Reading a minibinder interface on a DUF995 protein

An isoleucine sits in a loop of the DUF995 domain-containing protein from Pseudoruegeria, offering a greasy side chain at a site otherwise rich in charged and polar residues. This protein is our target, and the binder is a 65-residue minibinder with three helices.

Target sequence: MKAILAAVLALAPATGFAAEWKTLGENEILAVLAGASVEYIAARQEFLSSGDTIWDTGEKQLGHWTVNGGKYCSQWPPSSEITCYTVEQMVEDESRIRFTDPQGKVSNGRITGRK

Starting binder sequence: SDERRKREAQQWLREARNFDEMERAELKRLYPEYSERAKRSRSPRFQRAFRYLKEIYWELKRLSQ

Computed backbone of the complex, before any changes:
Amino acid sequence: MKAILAAVLALAPATGFAAEWKTLGENEILAVLAGASVEYIAARQEFLSSGDTIWDTGEKQLGHWTVNGGKYCSQWPPSSEITCYTVEQMVEDESRIRFTDPQGKVSNGRITGRK
Amino acid sequence: SDERRKREAQQWLREARNFDEMERAELKRLYPEYSERAKRSRSPRFQRAFRYLKEIYWELKRLSQ
């Protein structure tokens, strides 16, 4: 019995990277954000364990943050408006997080440090 | 500090090649907002932050062509 070896080159694996993201629950959001420094495209944010947060675009703003109802929520004086975000973390790179507001606007961040 | 922000902006610039659809959408939303603010702002620190954002924005546009 003769085997004819037709070498079909292995199909290129479908390895186009599609990042997997997991939605964080309330306790996970707290664990990830408390004490964290996060870099965004055009800003940096510090999440203090005190519940203070600092948003820095070259001009610093002081705000307040909490975790409530499975979401990250923040309030930025002088406004009294509280905005809450779904928080996701990349499965393969835990430094990568993103926030989605009620209108579906996404803010992409990278955790760069923790205190 | 301003040096930390410079290093971090440079990291985002190097990564612009690999931005996904959500990162591109975010940048497209942010650029006009920051551009309008830059017309009003007297903050040298903000003006510098805007220049970094602009560099990332134009690099992304260059890569998309």
């Amino acid at each position: 019995m003769k085997a004819i070896l037709a070498a079909v080159l292995a199909l290129a694996p479908a390895t186009g990277f599609a990042a997997e993201w997991k939605t964080l629950g309330e306790n996970e959001i707290l664990a990830v954000l408390a004490g964290a420094s996060v870099e965004y495209i055009a800003a940096r944010q510090e999440f203090l364990s005190s519940g203070d947060t600092i948003w820095d675009t070259g001009e610093k703003q002081l705000g307040h943050w909490t975790v409530n109802g499975g979401k990250y929520c923040s309030q930025w004086p002088p406004s009294s408006e509280i905005t809450c975000y779904t928080v996701e973390q990349m499965v393969e790179d835990e430094s990568r997080i993103r926030f989605t507001d009620p209108q579906g606007k996404v803010s992409n961040g990278r955790i760069t440090g923790r205190k | 500090s301003d040096e930390r922000r410079k290093r971090e902006a440079q990291q985002w610039l190097r990564e612009a090649r690999n931005f996904d659809e959500m990162e591109r959408a975010e940048l497209k939303r942010l650029y006009p907002e920051y551009s309008e603010r830059a017309k009003r702002s007297r903050s040298p620190r903000f003006q510098r932050a805007f220049r970094y954002l602009k560099e990332i924005y134009w690099e992304l546009k260059r890569l998309s062509q």

Every structure here is modelled, and every verdict on binding comes from a computed interface score, not an experiment. Each mutant is made from the baseline, the best design so far, and compared with it. All mutations are in the binder.

Problem: Y34, on helix 2, rests against target A42 and T57. What happens when Y34F removes its hydroxyl?

Solution: Computed binding goes down sharply, and the mutant cannot be placed reliably on the target. The starting contacts do not explain so large a loss.

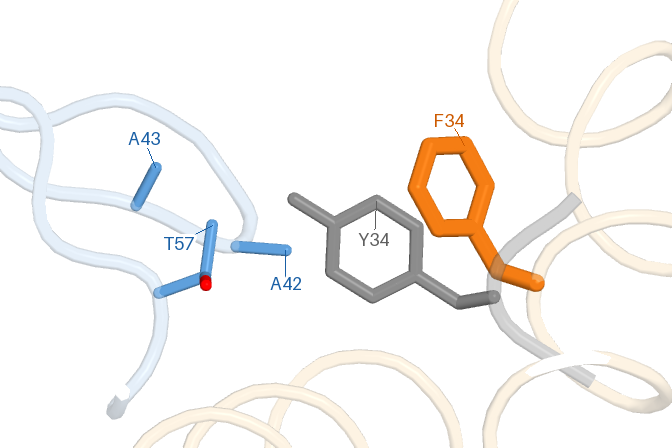
Y34F laid onto the earlier design's pose, with the old side chain gray, the new one orange, and target A42, A43 and T57 blue. Here and below, any dashes link polar atoms that lie close in one sampled model; the text counts only contacts that most of the models share.

Problem: W12, on helix 1, lies against target Y40 and I41 and hydrogen-bonds to the Y40 backbone. How does W12F, with a smaller aromatic ring, fare?

Solution: It is far inferior by the score, and its pose is uncertain. Phenylalanine lacks both the breadth and the ring NH of tryptophan, so packing and hydrogen bonding probably suffer together.

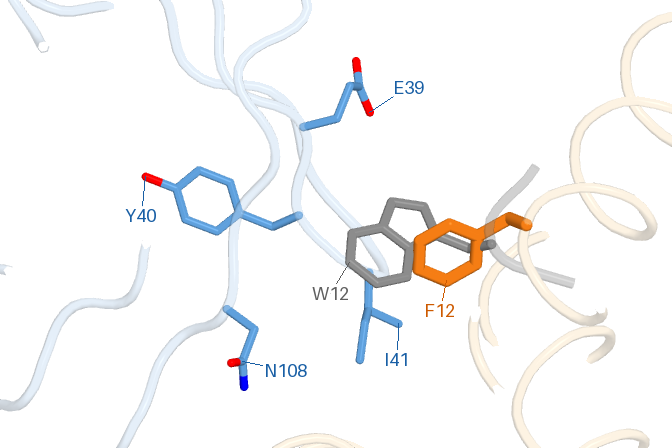
W12F laid onto the earlier design's pose, beside target E39, Y40, I41 and N108.

Problem: M22, on helix 2, touches target R98 and V106. What does M22Y do?

Solution: Predicted affinity is much lower, with no dependable binding arrangement. A bulky, rigid ring may be hard to fit against these target strands.

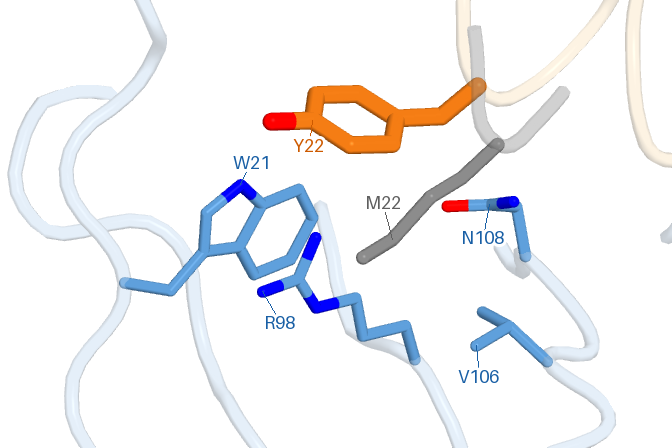
M22Y with target W21, R98, V106 and N108.

Problem: R29, on helix 2, lies along target K105 and hydrogen-bonds to the backbone of target V106. What follows from trimming it with R29A?

Solution: Computed binding goes down, and the binder's placement becomes doubtful. Arginine's packing and reach to the backbone likely outweigh the cost of sitting near a positive lysine.

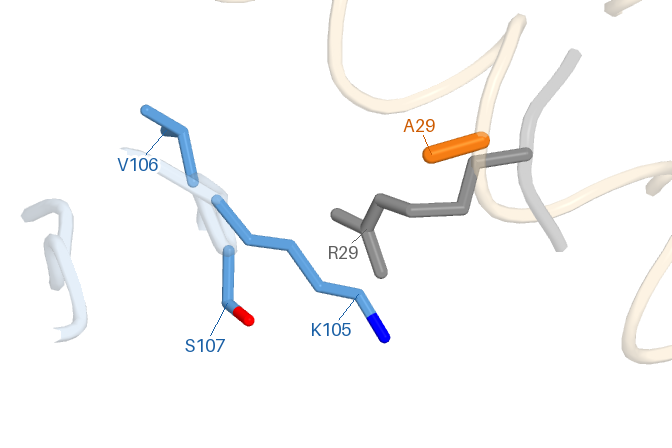
R29A with target K105, V106 and S107.

Problem: The baseline still has M22 against target R98 and V106. How does M22S, a small polar replacement, compare?

Solution: Predicted affinity is much higher, and M22S enters the baseline. Serine keeps contact with target V106 and adds a hydrogen bond to target N108. Together with the tyrosine result, this suggests that the spot suits a short hydrogen-bonding group better than bulk.

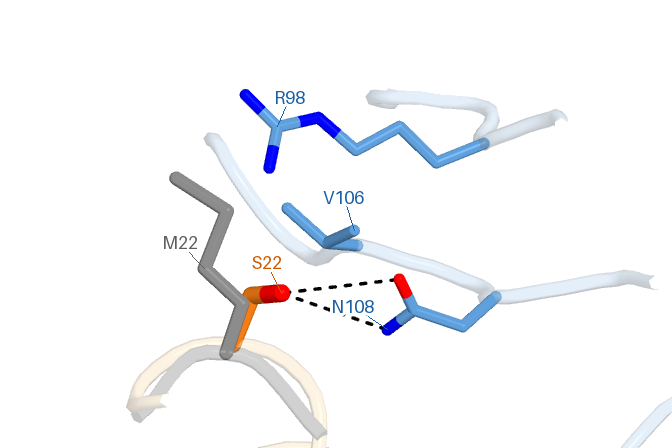
M22S with target R98, V106 and N108.

Problem: E23, on helix 2, forms a salt bridge with target R96 and touches target N108. What if E23D shortens it while keeping the charge?

Solution: The mutant is far inferior by the score. Aspartate retains the bridge and hydrogen-bonds to target N108, while target I41 loses binder E26 and meets binder L27, L53 and I56. The local contacts look sound, so the cost may come from a shift of the binder to accommodate the shorter reach.

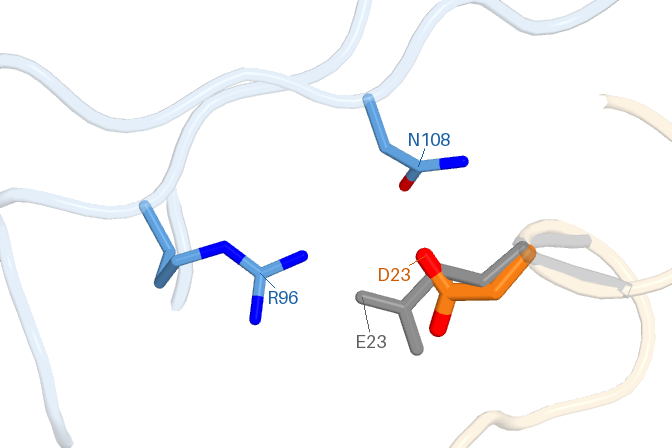
E23D with target R96 and N108.

Problem: F19, in a binder loop, touches target I41 in the starting design but has no consistent partner on the target in this baseline. What does F19L do?

Solution: Computed binding goes down steeply. Leucine makes no lasting target contact either. Binder L27 gains target I41, but binder R4 leaves target R44, and binder R5 loses its hydrogen bond to the target D56 backbone. Perhaps phenylalanine helps position helix 1 from within the binder.

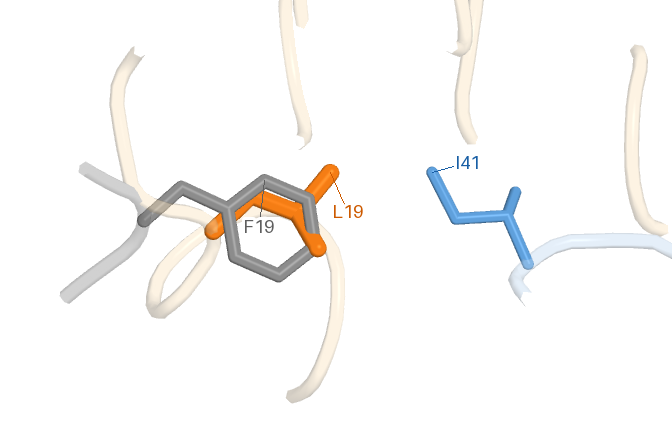
F19L with target I41.

Problem: A49, on helix 3, only grazes target T57. What comes of A49T?

Solution: This mutant is superior by the score, so A49T joins M22S in the baseline. Threonine nestles against target A42 and T57 and hydrogen-bonds to the T57 backbone, its methyl and hydroxyl apparently suiting this partly polar niche. Elsewhere, binder E8 gains a salt bridge to target R44, and binder W12 reaches target R110.

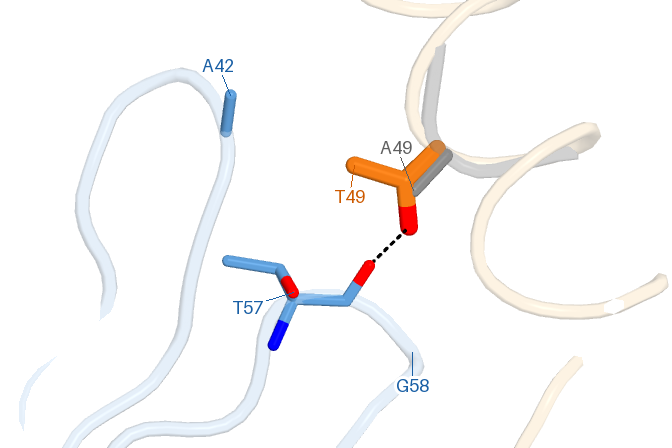
A49T with target A42, T57 and G58.

Problem: Y34 now hydrogen-bonds to the backbone of target A42, besides touching that residue and target T57. How does Y34F fare in this setting?

Solution: Predicted affinity is about the same, and the baseline keeps tyrosine. Phenylalanine preserves the packing without the hydrogen bond, though the new contacts of binder E8 and W12 disappear. Since this mutation is so costly in the starting design, the present interface seems less dependent on the hydroxyl.

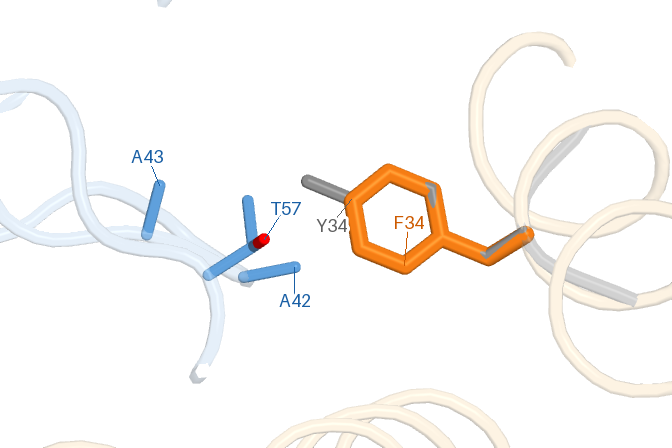
Y34F with target A42, A43 and T57.

Problem: E26, on helix 2, contacts target I41 and S107 and hydrogen-bonds to the backbone and side chain of target N108. What is the effect of E26G?

Solution: Computed binding goes down. Glycine holds no stable contact, binder E8 switches its salt bridge from target R44 to R110, and binder W12 loses target R110. The missing glutamate bonds are the likely cause, and glycine may also loosen the helix.

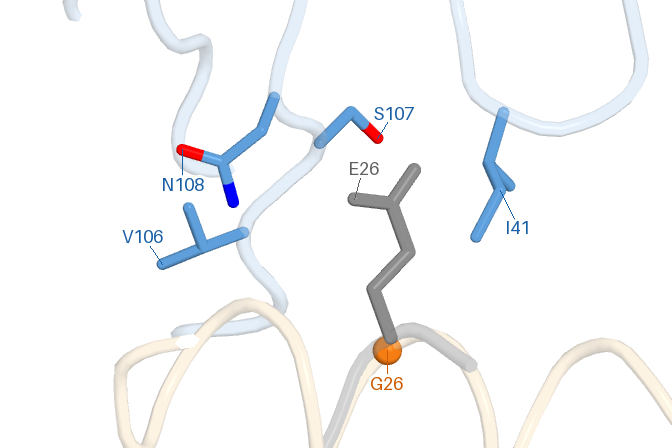
E26G with target I41, V106, S107 and N108.

Problem: W12 now spans target E39, Y40, I41 and R110, and keeps its backbone hydrogen bond. How does the aliphatic replacement W12L compare?

Solution: Predicted affinity is lower. Leucine merely brushes target I41, and although binder L30 gains contact there, binder S22 loses target V106. As with phenylalanine, hydrophobic character alone seems a poor substitute for a broad ring bearing a hydrogen-bond donor.

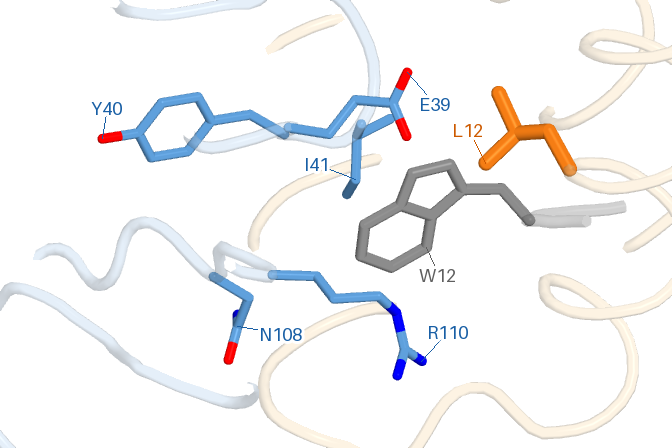
W12L with target E39, Y40, I41, N108 and R110.

Problem: I56, on helix 3, makes only glancing contact with target I41. What happens when I56W enlarges it?

Solution: The result is inferior by the score. Tryptophan does press against target I41, as does binder L30, and binder R45 pairs with target D56. However, binder W12 loses its packing and hydrogen bond with target Y40, and binder E8 loses its packing with target E39. The added bulk appears to displace more valuable contacts than it makes.

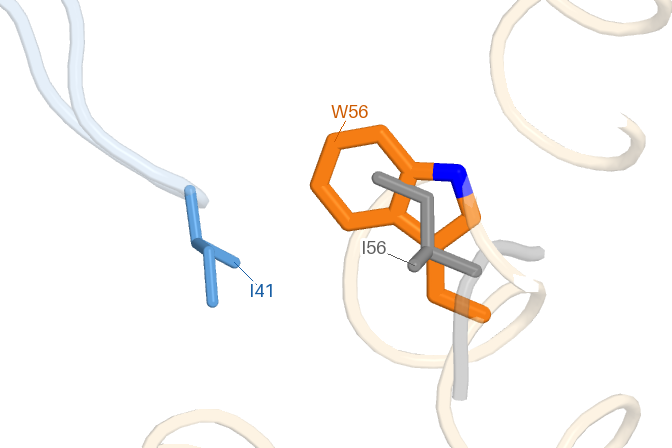
I56W with target I41.

Problem: E26 remains against target I41 and S107, bonded to target N108. What does the shorter, neutral side chain of E26T offer?

Solution: Predicted affinity is lower. Threonine hydrogen-bonds to the target V106 backbone instead, while binder R29 loses its own bond there. Binder E8 and W12 also part from target R44 and R110, respectively. Threonine is probably too short to take over glutamate's role.

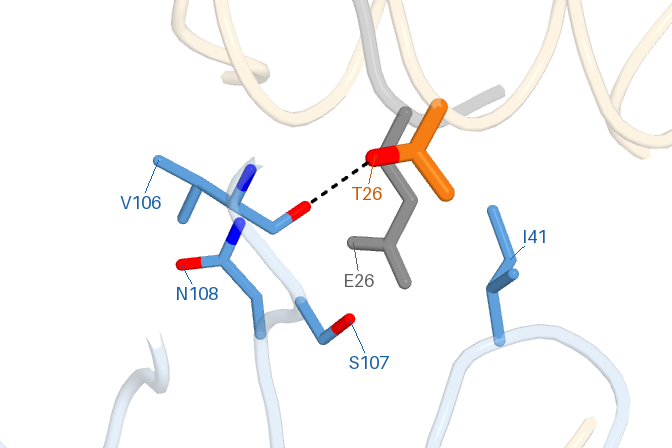
E26T with target I41, V106, S107 and N108.

Problem: E26F puts an aromatic ring where that glutamate meets target I41, S107 and N108. How does it fare?

Solution: Computed binding goes down a long way, and no trustworthy pose emerges. The ring cannot make glutamate's hydrogen bonds and may crowd the strand. Glycine, threonine and phenylalanine all point to the value of a polar group that reaches target N108.

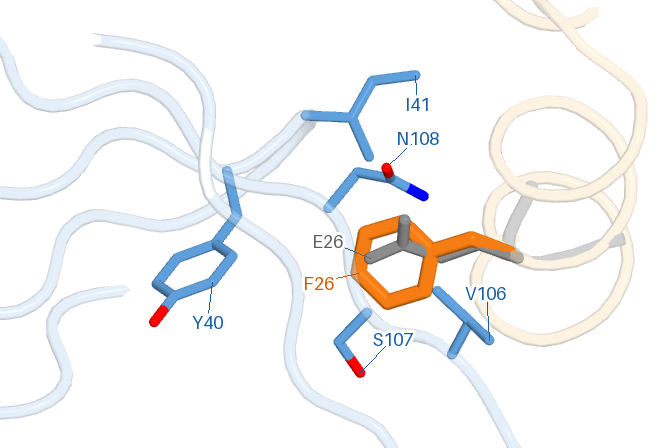
E26F with target Y40, I41, V106, S107 and N108.

Problem: Q11, on helix 1, is just within reach of target R110. What does a negative charge, through Q11E, bring?

Solution: The score is essentially level, and glutamine stays. Glutamate forms no persistent target contact, so a nearby opposite charge does not guarantee a salt bridge.

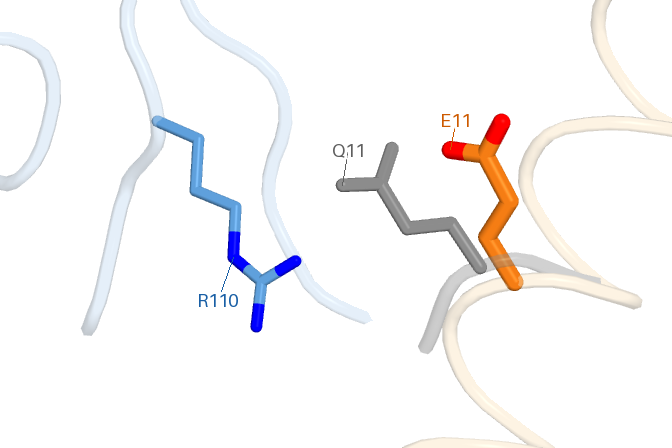
Q11E with target R110.

Problem: S41, in a binder loop, hydrogen-bonds to target E59. What happens when S41V makes it nonpolar?

Solution: Computed binding holds steady, and the baseline is unchanged. Valine leans on target E59, while binder F46 loses that contact. The serine bond may be worth little because water can replace it.

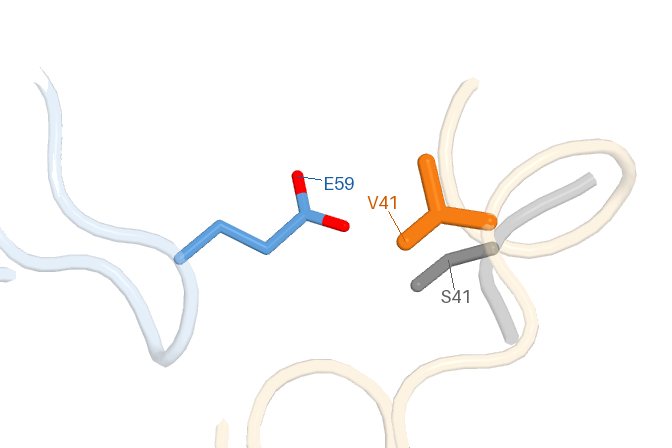
S41V with target E59.

Problem: S43, in the same loop, touches target E59 and hydrogen-bonds to the target G58 backbone. What does S43H do?

Solution: Predicted affinity hardly moves, so serine remains. Histidine still touches target E59, but the backbone bond is gone, as is the bond from binder S41 to target E59. These loop hydrogen bonds again appear dispensable.

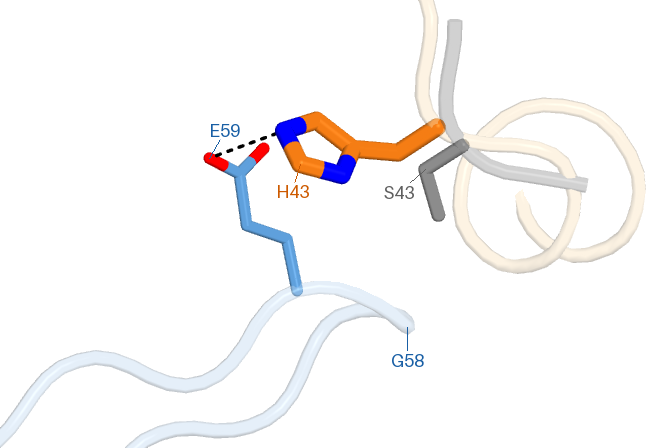
S43H with target G58 and E59.

Problem: E8, on helix 1, forms a salt bridge with target R44 while lying against the negatively charged target E39. What is the net effect of E8A?

Solution: Computed binding goes up, and E8A is carried into the baseline. Alanine still touches target E39, binder Q11 settles against target R110, and binder W12 extends its contacts to target N108 and G109. Relief of repulsion and closer packing plausibly outweigh the lost bridge.

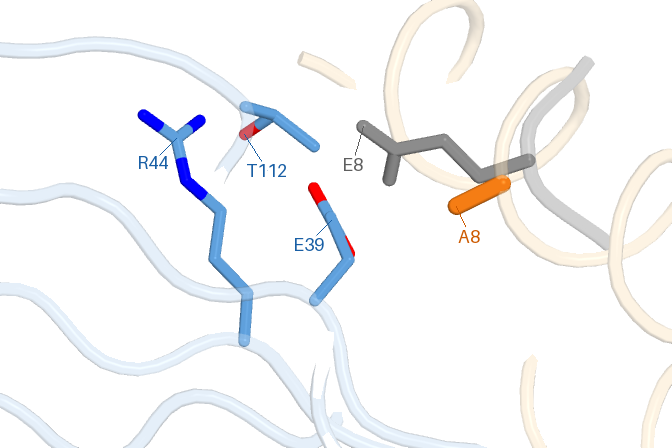
E8A with target E39, R44 and T112.

Problem: R4, on helix 1, lies against another positive residue, target R44. How does R4K compare?

Solution: It is neither superior nor inferior by the score, and arginine stays. Lysine no longer packs against target R44 but remains close, and binder L30 gains target I41. With the charge retained, any repulsion presumably persists.

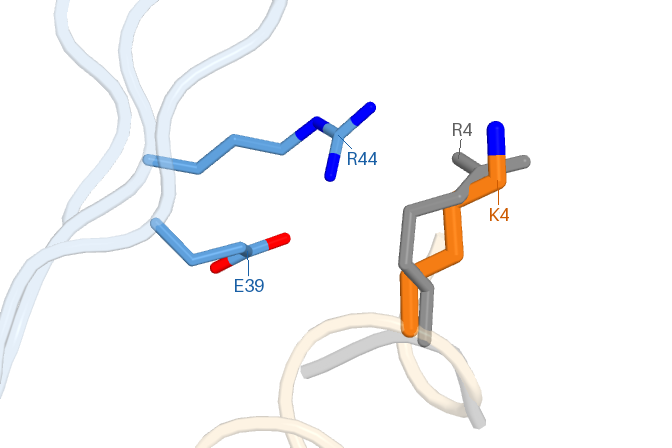
R4K with target E39 and R44.

The best design overall carries E8A, M22S and A49T. Its predicted affinity is much higher than that of the start, and its interface is modelled with confidence.

Final binder sequence: SDERRKRAAQQWLREARNFDESERAELKRLYPEYSERAKRSRSPRFQRTFRYLKEIYWELKRLSQ

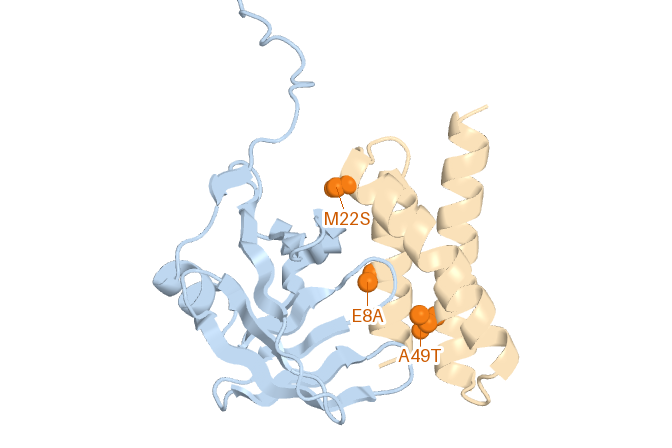
The whole final complex, with the target pale blue, the binder pale orange, and the side chains changed by E8A, M22S and A49T as orange spheres.

The predictions favor a binder that packs around target I41 and A42 and hydrogen-bonds to the surrounding backbone. On helix 1, that means tryptophan at position 12, covering target Y40 and I41, and a small neutral residue at 8, beside target E39. On helix 3, threonine at 49 suits the niche by target A42 and T57.

On helix 2, they favor serine at 22 and glutamate at 26 for bonding to target N108, the full reach of glutamate at 23 for target R96, and arginine at 29 for the target V106 backbone. An aromatic ring at 34 covers target A42 and T57, with tyrosine the safer choice across backgrounds. Binder F19 is worth keeping even without a steady target contact, while binder positions 4, 11, 41 and 43 tolerate the mutations tried.

The predictions argue against large rings at binder positions 22, 26 and 56, and against smaller side chains at 12, 23, 26 and 29. They also suggest judging each new contact by what it displaces elsewhere in the interface.